Mutating a minibinder against a bacterial tRNA methyltransferase

Our target was a bacterial tRNA methyltransferase, with this sequence: MSNVKEKASGEIKIDDSVDLSGEVCPMTFVLTKMRLDELKPGQHLEVILPSGEPMRNVPISVKEEGHKILKVEKMGNMFRLIIEKS

The starting design was a 71-residue minibinder: QEEDEVLTEAEIATHIREFIKTIAAAYARFLRRARRRGRKSLSARDTRRFVRLVRSLVRDFLRWLRRRIRQ

Backbone model:
């Protein structure tokens, strides 16, 4: 029941989650990369970021390391990213 | 966020100090993982991973800082 519901909704398994909405650059991309380092290839990190500079810099930073951004969801003044560890 | 394009010297010093502390924290996390695996120090592979992480963090930090230093 729950597996079918999750697949129907497009839910992605989250292996780790970090709320960085209270952070600013440079700590946003630093903390994101530290969390990604702890994951295995194919695992997913959820990151909550504030709008502005973090949303510009974090995607660039993680893509340069070869990770994929699978989802970007606006949540009021914040963004929810799902990043796949390469 | 949009208002803070240029940093004062005091702000730059603060960011550098916090970044250095973050690198030390990253090293501590690597050591904790090694201890969980029964080691007293980092393996060669873990050392290479740590160096790669540090280089990546420094690259991003310097790029961010350059955008905020008065030209």
């Amino acid at each position: 029941m729950s597996n079918v519901k999750e697949k129907a909704s497009g839910e992605i398994k989250i292996d780790d989650s970090v709320d960085l909405s209270g952070e600013v650059c440079p700590m946003t991309f630093v903390l994101t990369k530290m969390r990604l380092d702890e994951l295995k290839p194919g695992q997913h990190l959820e990151v909550i970021l504030p709008s502005g500079e973090p949303m510009r810099n974090v995607p660039i930073s993680v893509k340069e390391e070869g990770h994929k951004i699978l989802k970007v969801e606006k949540m009021g003044n914040m963004f929810r990213l799902i990043i796949e560890k390469s | 966020q949009e208002e803070d394009e240029v940093l004062t010297e005091a702000e730059i010093a603060t960011h550098i100090r916090e970044f250095i502390k973050t690198i030390a924290a990253a090293y501590a996390r690597f050591l904790r993982r090694a201890r969980r695996r029964g080691r007293k120090s980092l393996s060669a592979r873990d050392t290479r991973r740590f160096v790669r992480l540090v280089r990546s963090l420094v690259r991003d930090f310097l790029r961010w800082l350059r955008r905020r230093i008065r030209q």

All the structures and binding effects here came from computation, not from measurement.

We begin with Q1P, which was predicted to keep binding steady. Neither glutamine nor proline made lasting contact with the target from this tip of the binder's N-terminal loop. A salt bridge from binder R59 to target E64 dropped out at no apparent cost, and the starting design remained the parent sequence.

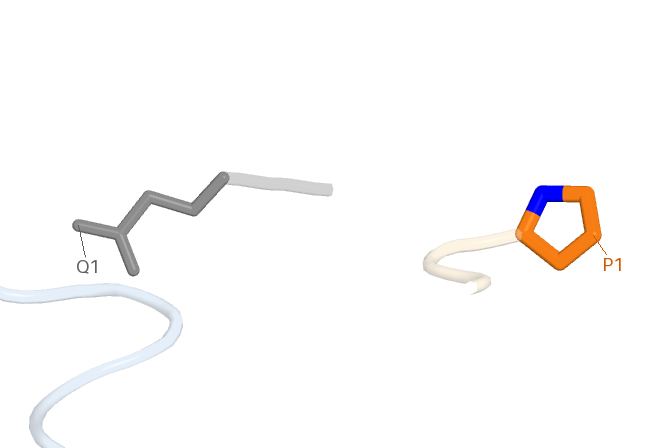
Q1P, with the old binder laid onto the new pose, the old side chain gray and the new one orange; target residues, blue in close-ups, are too distant to appear here. Each close-up shows one of several predicted models, with close polar atoms joined by dashes; only those that persist from model to model count as bonds in the text.

Next door, E2I appeared to have no effect on modelled binding. The glutamate had no regular partner, and the isoleucine only grazed target R56, presumably burying too little surface to matter. The mutation was not kept.

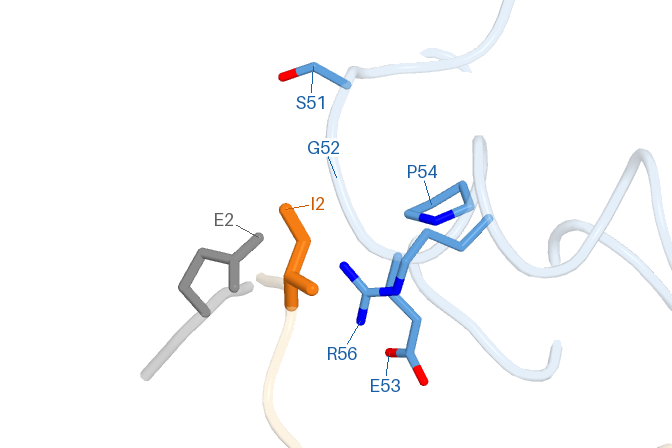
E2I beside target S51, G52, E53, P54 and R56.

Then came E18R, in the binder's first helix. This mutant was predicted to bind more strongly than the parent sequence. Where the glutamate had made no stable contact, the arginine formed a salt bridge with target E23 and lay against target M27. Arginine probably suited the spot because it offers both a positive tip for the acid and a long stem for the methionine. E18R was carried forward.

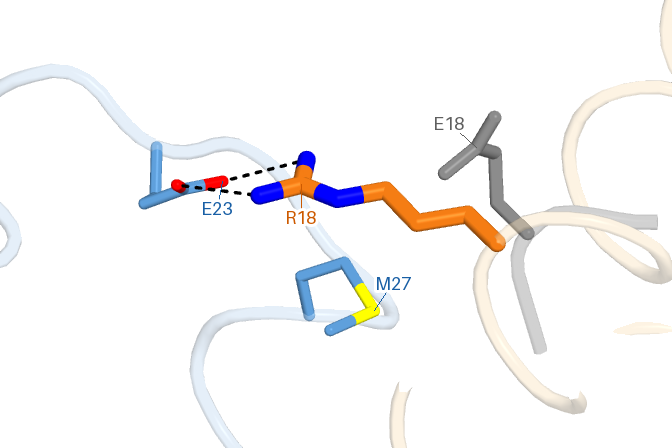
E18R with target E23 and M27.

Following T14Y+T22A, both in the first helix, computed affinity increased over the parent sequence. Binder position 14 had no steady partner before or after. Binder T22 had rested against target M27 and M34, whereas the alanine only brushed those two and V30. A smaller side chain may have let the helix sit more comfortably on this hydrophobic patch, but neither mutation was tested alone. Both joined the parent sequence.

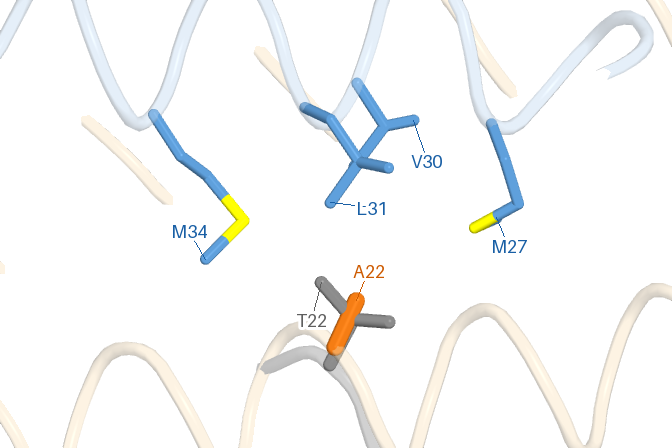
T22A among target M27, V30, L31 and M34.

The binder with L53I+D60N, in the second helix, was a far weaker predicted hit than the parent sequence. The isoleucine kept the leucine's contact with target D37 and added M34. Binder N60 still touched target F29, but lost the aspartate's salt bridge to target K33 and hydrogen bond to S61. Those losses may have outweighed any relief from removing a negative charge near target E64, although the branched isoleucine could also have contributed. The pair was discarded.

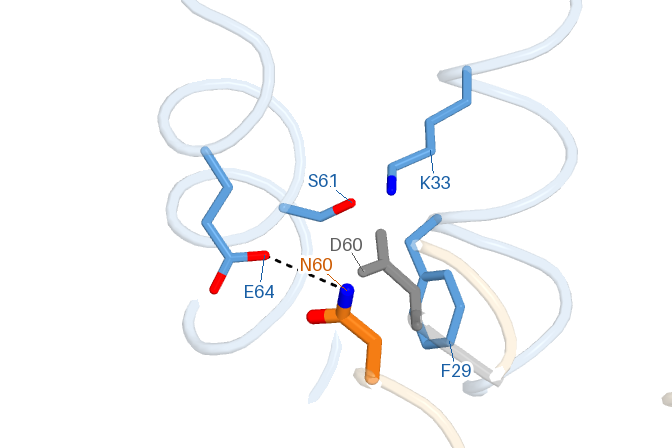
D60N with target F29, K33, S61 and E64.

In the next mutant, D4T+R18M sharply lowered predicted binding. Binder position 4, in the loop, held no steady contact with either residue. At position 18, methionine gave up the salt bridge to target E23 and only skimmed M27. That suggested a long side chain was not enough there without the positive charge, though the loop mutation could not be excluded as a cause. The parent sequence stood.

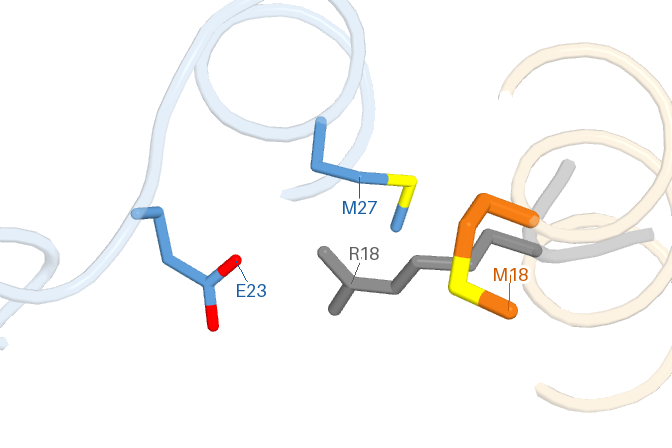
R18M beside target E23 and M27.

F19L+R70P appeared to leave computed binding unchanged. In the first helix, leucine sat against target V30 just as phenylalanine had, so this contact did not seem to require an aromatic ring. Binder position 70, in the C-terminal tail, had no regular partner either way. Neither mutation was adopted.

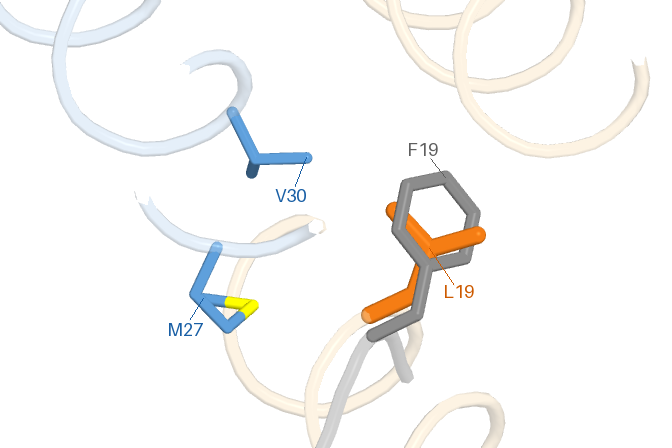
F19L with target M27 and V30.

R18E+A22T was evaluated next, restoring two starting residues while leaving binder Y14 in place. This mutant was predicted to bind far more weakly than the parent sequence. The threonine settled against target M27 and V30, but the glutamate lost both the bridge to target E23 and the arginine's contact with M27. Y14 evidently could not sustain the earlier gains by itself, and R18 and A22 stayed.

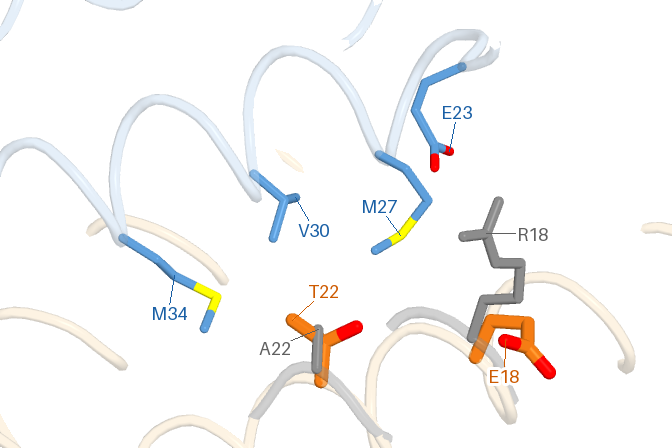
R18E+A22T with target E23, M27, V30 and M34.

Following R49L, in the second helix, predicted affinity was maintained. The arginine had made a salt bridge with target D37 and a hydrogen bond to its backbone, and the leucine made neither. So a convincing polar contact could be dispensable, perhaps because water satisfied those groups about as well. The parent sequence kept R49.

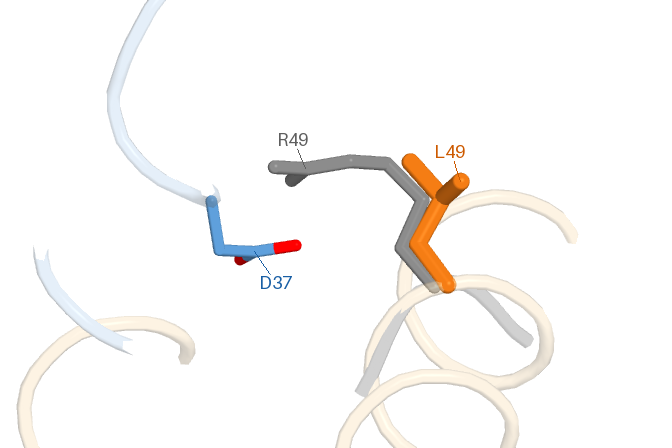
R49L beside target D37.

The binder with F30K+L53N was a comparable hit to the parent sequence in the predictions. In the first helix, F30 had hardly reached target D37, while the lysine paired with both D37 and E38. In the second, asparagine preserved the leucine's contact with D37. Meanwhile, binder R29 lost its bridge to target E38, and binder D60 its hydrogen bond to target S61. Gains and losses may have cancelled, and the pair was left behind.

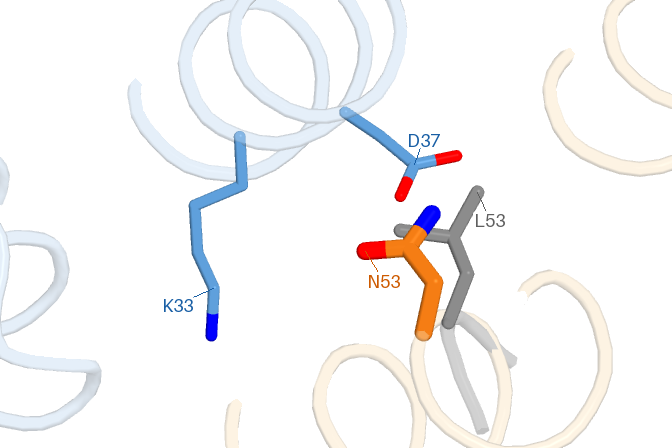
L53N with target K33 and D37.

With one mutation in each helix, R18Y+W64F lowered modelled binding by a wide margin. The tyrosine spread over target V24, P26 and M27, but offered E23 a hydrogen bond in place of a salt bridge. Binder W64 had covered target C25, P26 and F29 and hydrogen-bonded to E53. Phenylalanine, smaller and lacking the ring NH, merely leaned on C25 and E53. The lost charge, the lost tryptophan contacts or both could have been responsible, and neither mutation was kept.

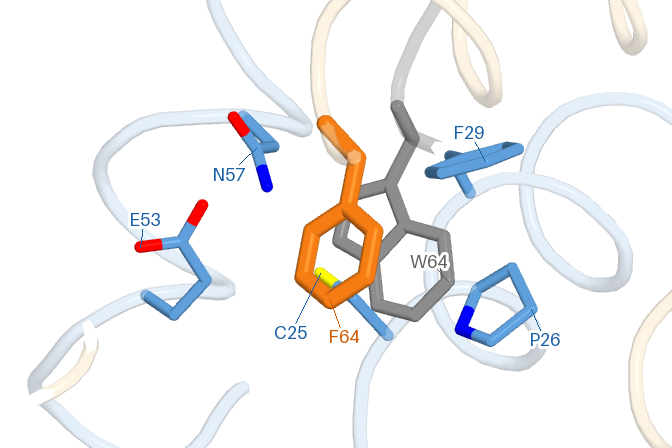
W64F among target C25, P26, F29, E53 and N57.

F30L+R59E appeared to have no effect on predicted binding. The leucine lost a marginal contact with target D37. Binder R59 had paired with target E65 while sitting near the positive K33, and the glutamate engaged neither. Giving up an attraction together with a repulsion may have been an even trade. The parent sequence was unchanged.

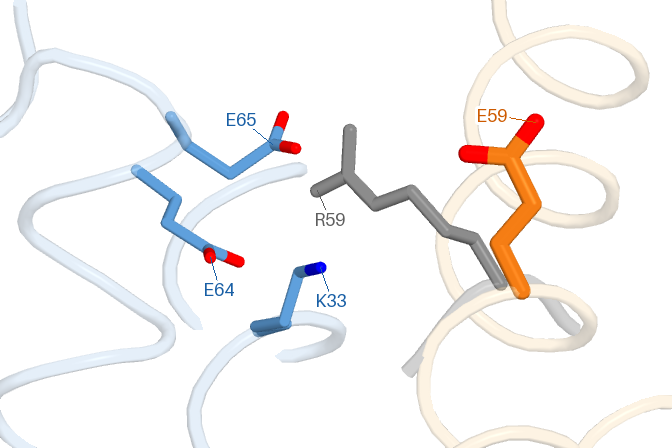
R59E with target K33, E64 and E65.

Back in the N-terminal loop, E3D+E5Y was evaluated. This mutant was predicted to bind more strongly than the parent sequence. Neither glutamate had held on to the target. Now binder D3 lay against target E53 and R56, forming a salt bridge with R56 despite sharing E53's charge, while binder Y5 rested on E53 and hydrogen-bonded to it. The loop seemed to have gained a foothold, and both mutations were carried forward.

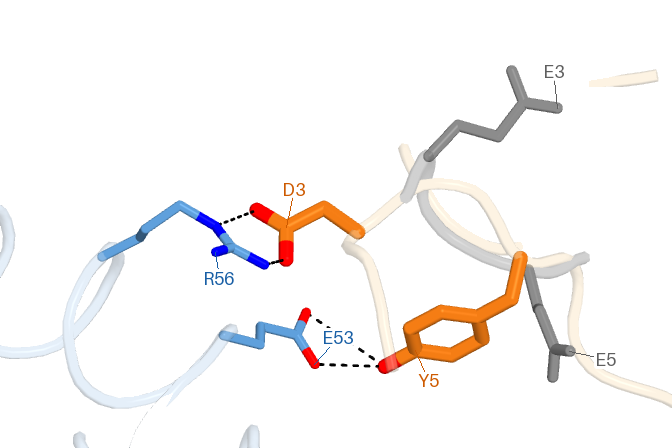
E3D+E5Y with target E53 and R56, the old binder laid onto the new pose.

Following R67A+R68F, at the end of the second helix, computed affinity decreased greatly. Binder R67 had only a glancing contact with target N57, which alanine lost. Phenylalanine at 68 still touched target E53, but could not replace the arginine's salt bridge. The loop suffered too, as binder D3 lost its bridge to target R56 and Y5 its hydrogen bond to E53. Positive charge here may have helped organize that whole polar cluster. Both arginines were retained.

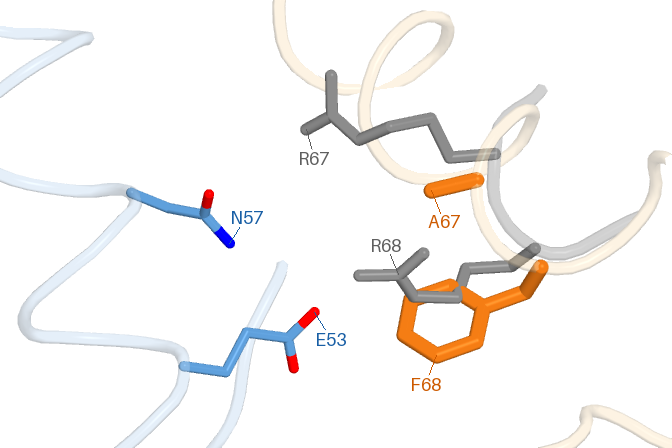
R67A+R68F beside target E53 and N57.

On its own, Y5I lowered predicted binding. Isoleucine has neither the hydroxyl nor the broad ring of tyrosine, and both the hydrogen bond and the close fit against target E53 disappeared. Because this was a single mutation, it pointed directly to a contribution from binder Y5, which stayed in the parent sequence.

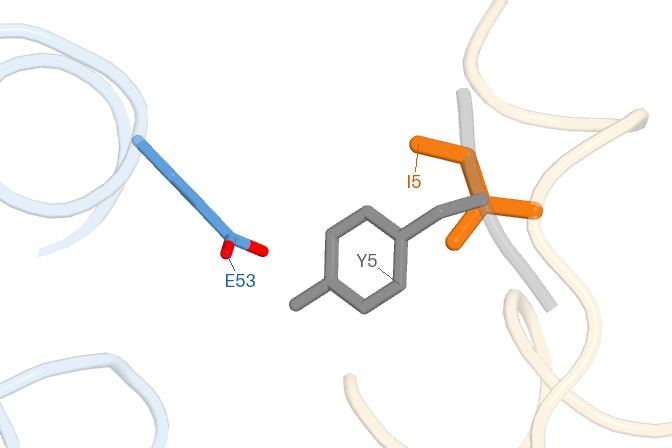
Y5I beside target E53.

E2P appeared to make no difference to modelled binding. By this stage binder E2 had acquired a salt bridge with target R56, and proline removed it. The bridge may have been redundant, since binder D3 paired with the same arginine. The mutation was not taken up.

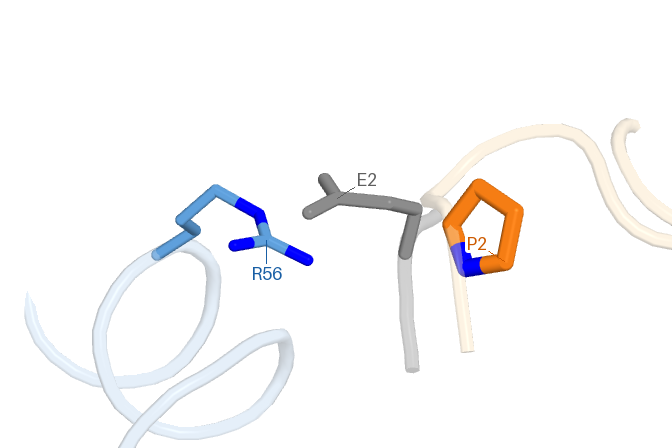
E2P beside target R56.

Q1R was evaluated, and this mutant was expected to bind about as strongly as the parent sequence. The glutamine had lightly touched target R56, while the arginine found no lasting partner. Binder R29 picked up some contact with target E38, to no evident benefit, and Q1 remained.

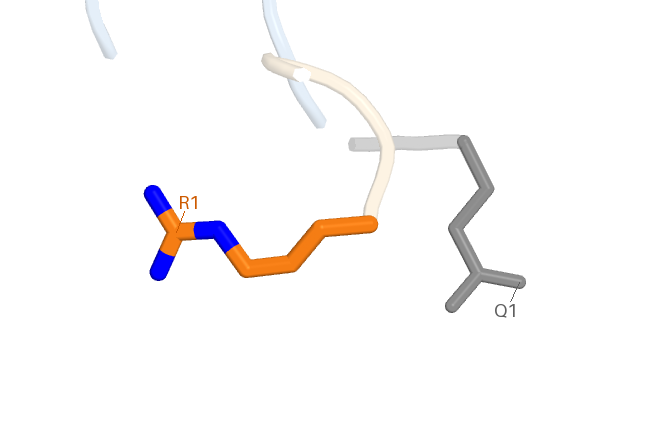
Q1R, with the old binder laid onto the new pose and no target residue near enough to draw.

Following E2P+D3E, predicted affinity held at the level of the parent sequence. Proline again removed one bridge to target R56, but glutamate at binder position 3 kept the other while losing contact with target E53. Either acid therefore seemed adequate, which suggested that Y5 mattered more in the earlier loop gain. This pair was not kept.

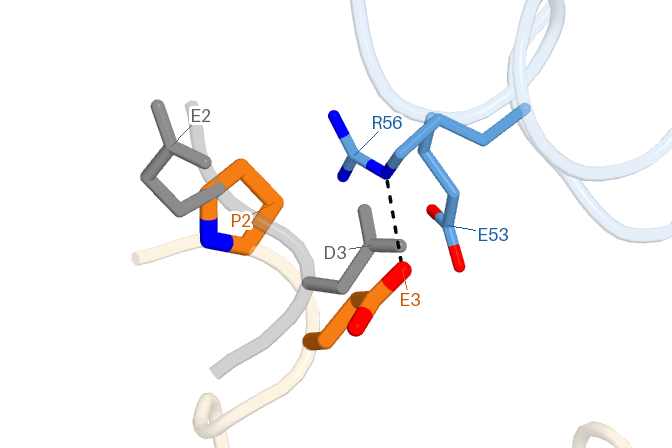
E2P+D3E with target E53 and R56.

The best design overall thus carried E3D+E5Y+T14Y+E18R+T22A. It was predicted to bind far better than the starting design, and its interface was modelled with confidence.

Here is its sequence: QEDDYVLTEAEIAYHIRRFIKAIAAAYARFLRRARRRGRKSLSARDTRRFVRLVRSLVRDFLRWLRRRIRQ

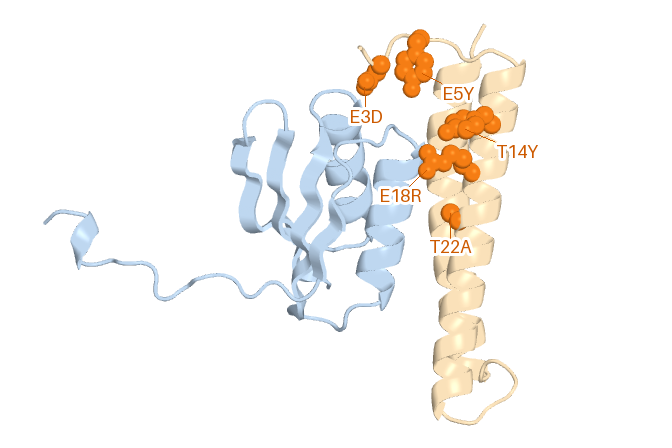
The whole final complex, with the target pale blue, the binder pale orange and the side chains that differ from the start shown as orange spheres.

So what did this target want from a binder? On the first helix, the predictions favored arginine at 18, pairing with target E23 and lying along M27. A hydrophobic residue at binder position 19, phenylalanine or leucine, served against target V30. Alanine at 22 and tyrosine at 14 were favored as a pair, with their separate shares unresolved.

On the second helix, the predictions favored keeping aspartate at 60 for target K33 and S61, tryptophan at 64 over target C25, P26 and F29, and arginine at 68 for target E53, although each inference rested on a double mutant. Binder L57 and F61 supplied further hydrophobic contact but were never varied. In the N-terminal loop, the preference was for tyrosine at 5 against target E53, with either acid at 3 facing target R56.

The mutants to avoid, by these predictions, were those that removed the positive charge at binder position 18, neutralized 60, shrank 64, stripped the arginines from 67 and 68, or put isoleucine at 5. The substitutions tried at 1, 2, 30, 49, 59 and 70 made little computed difference, even when they added or removed a salt bridge.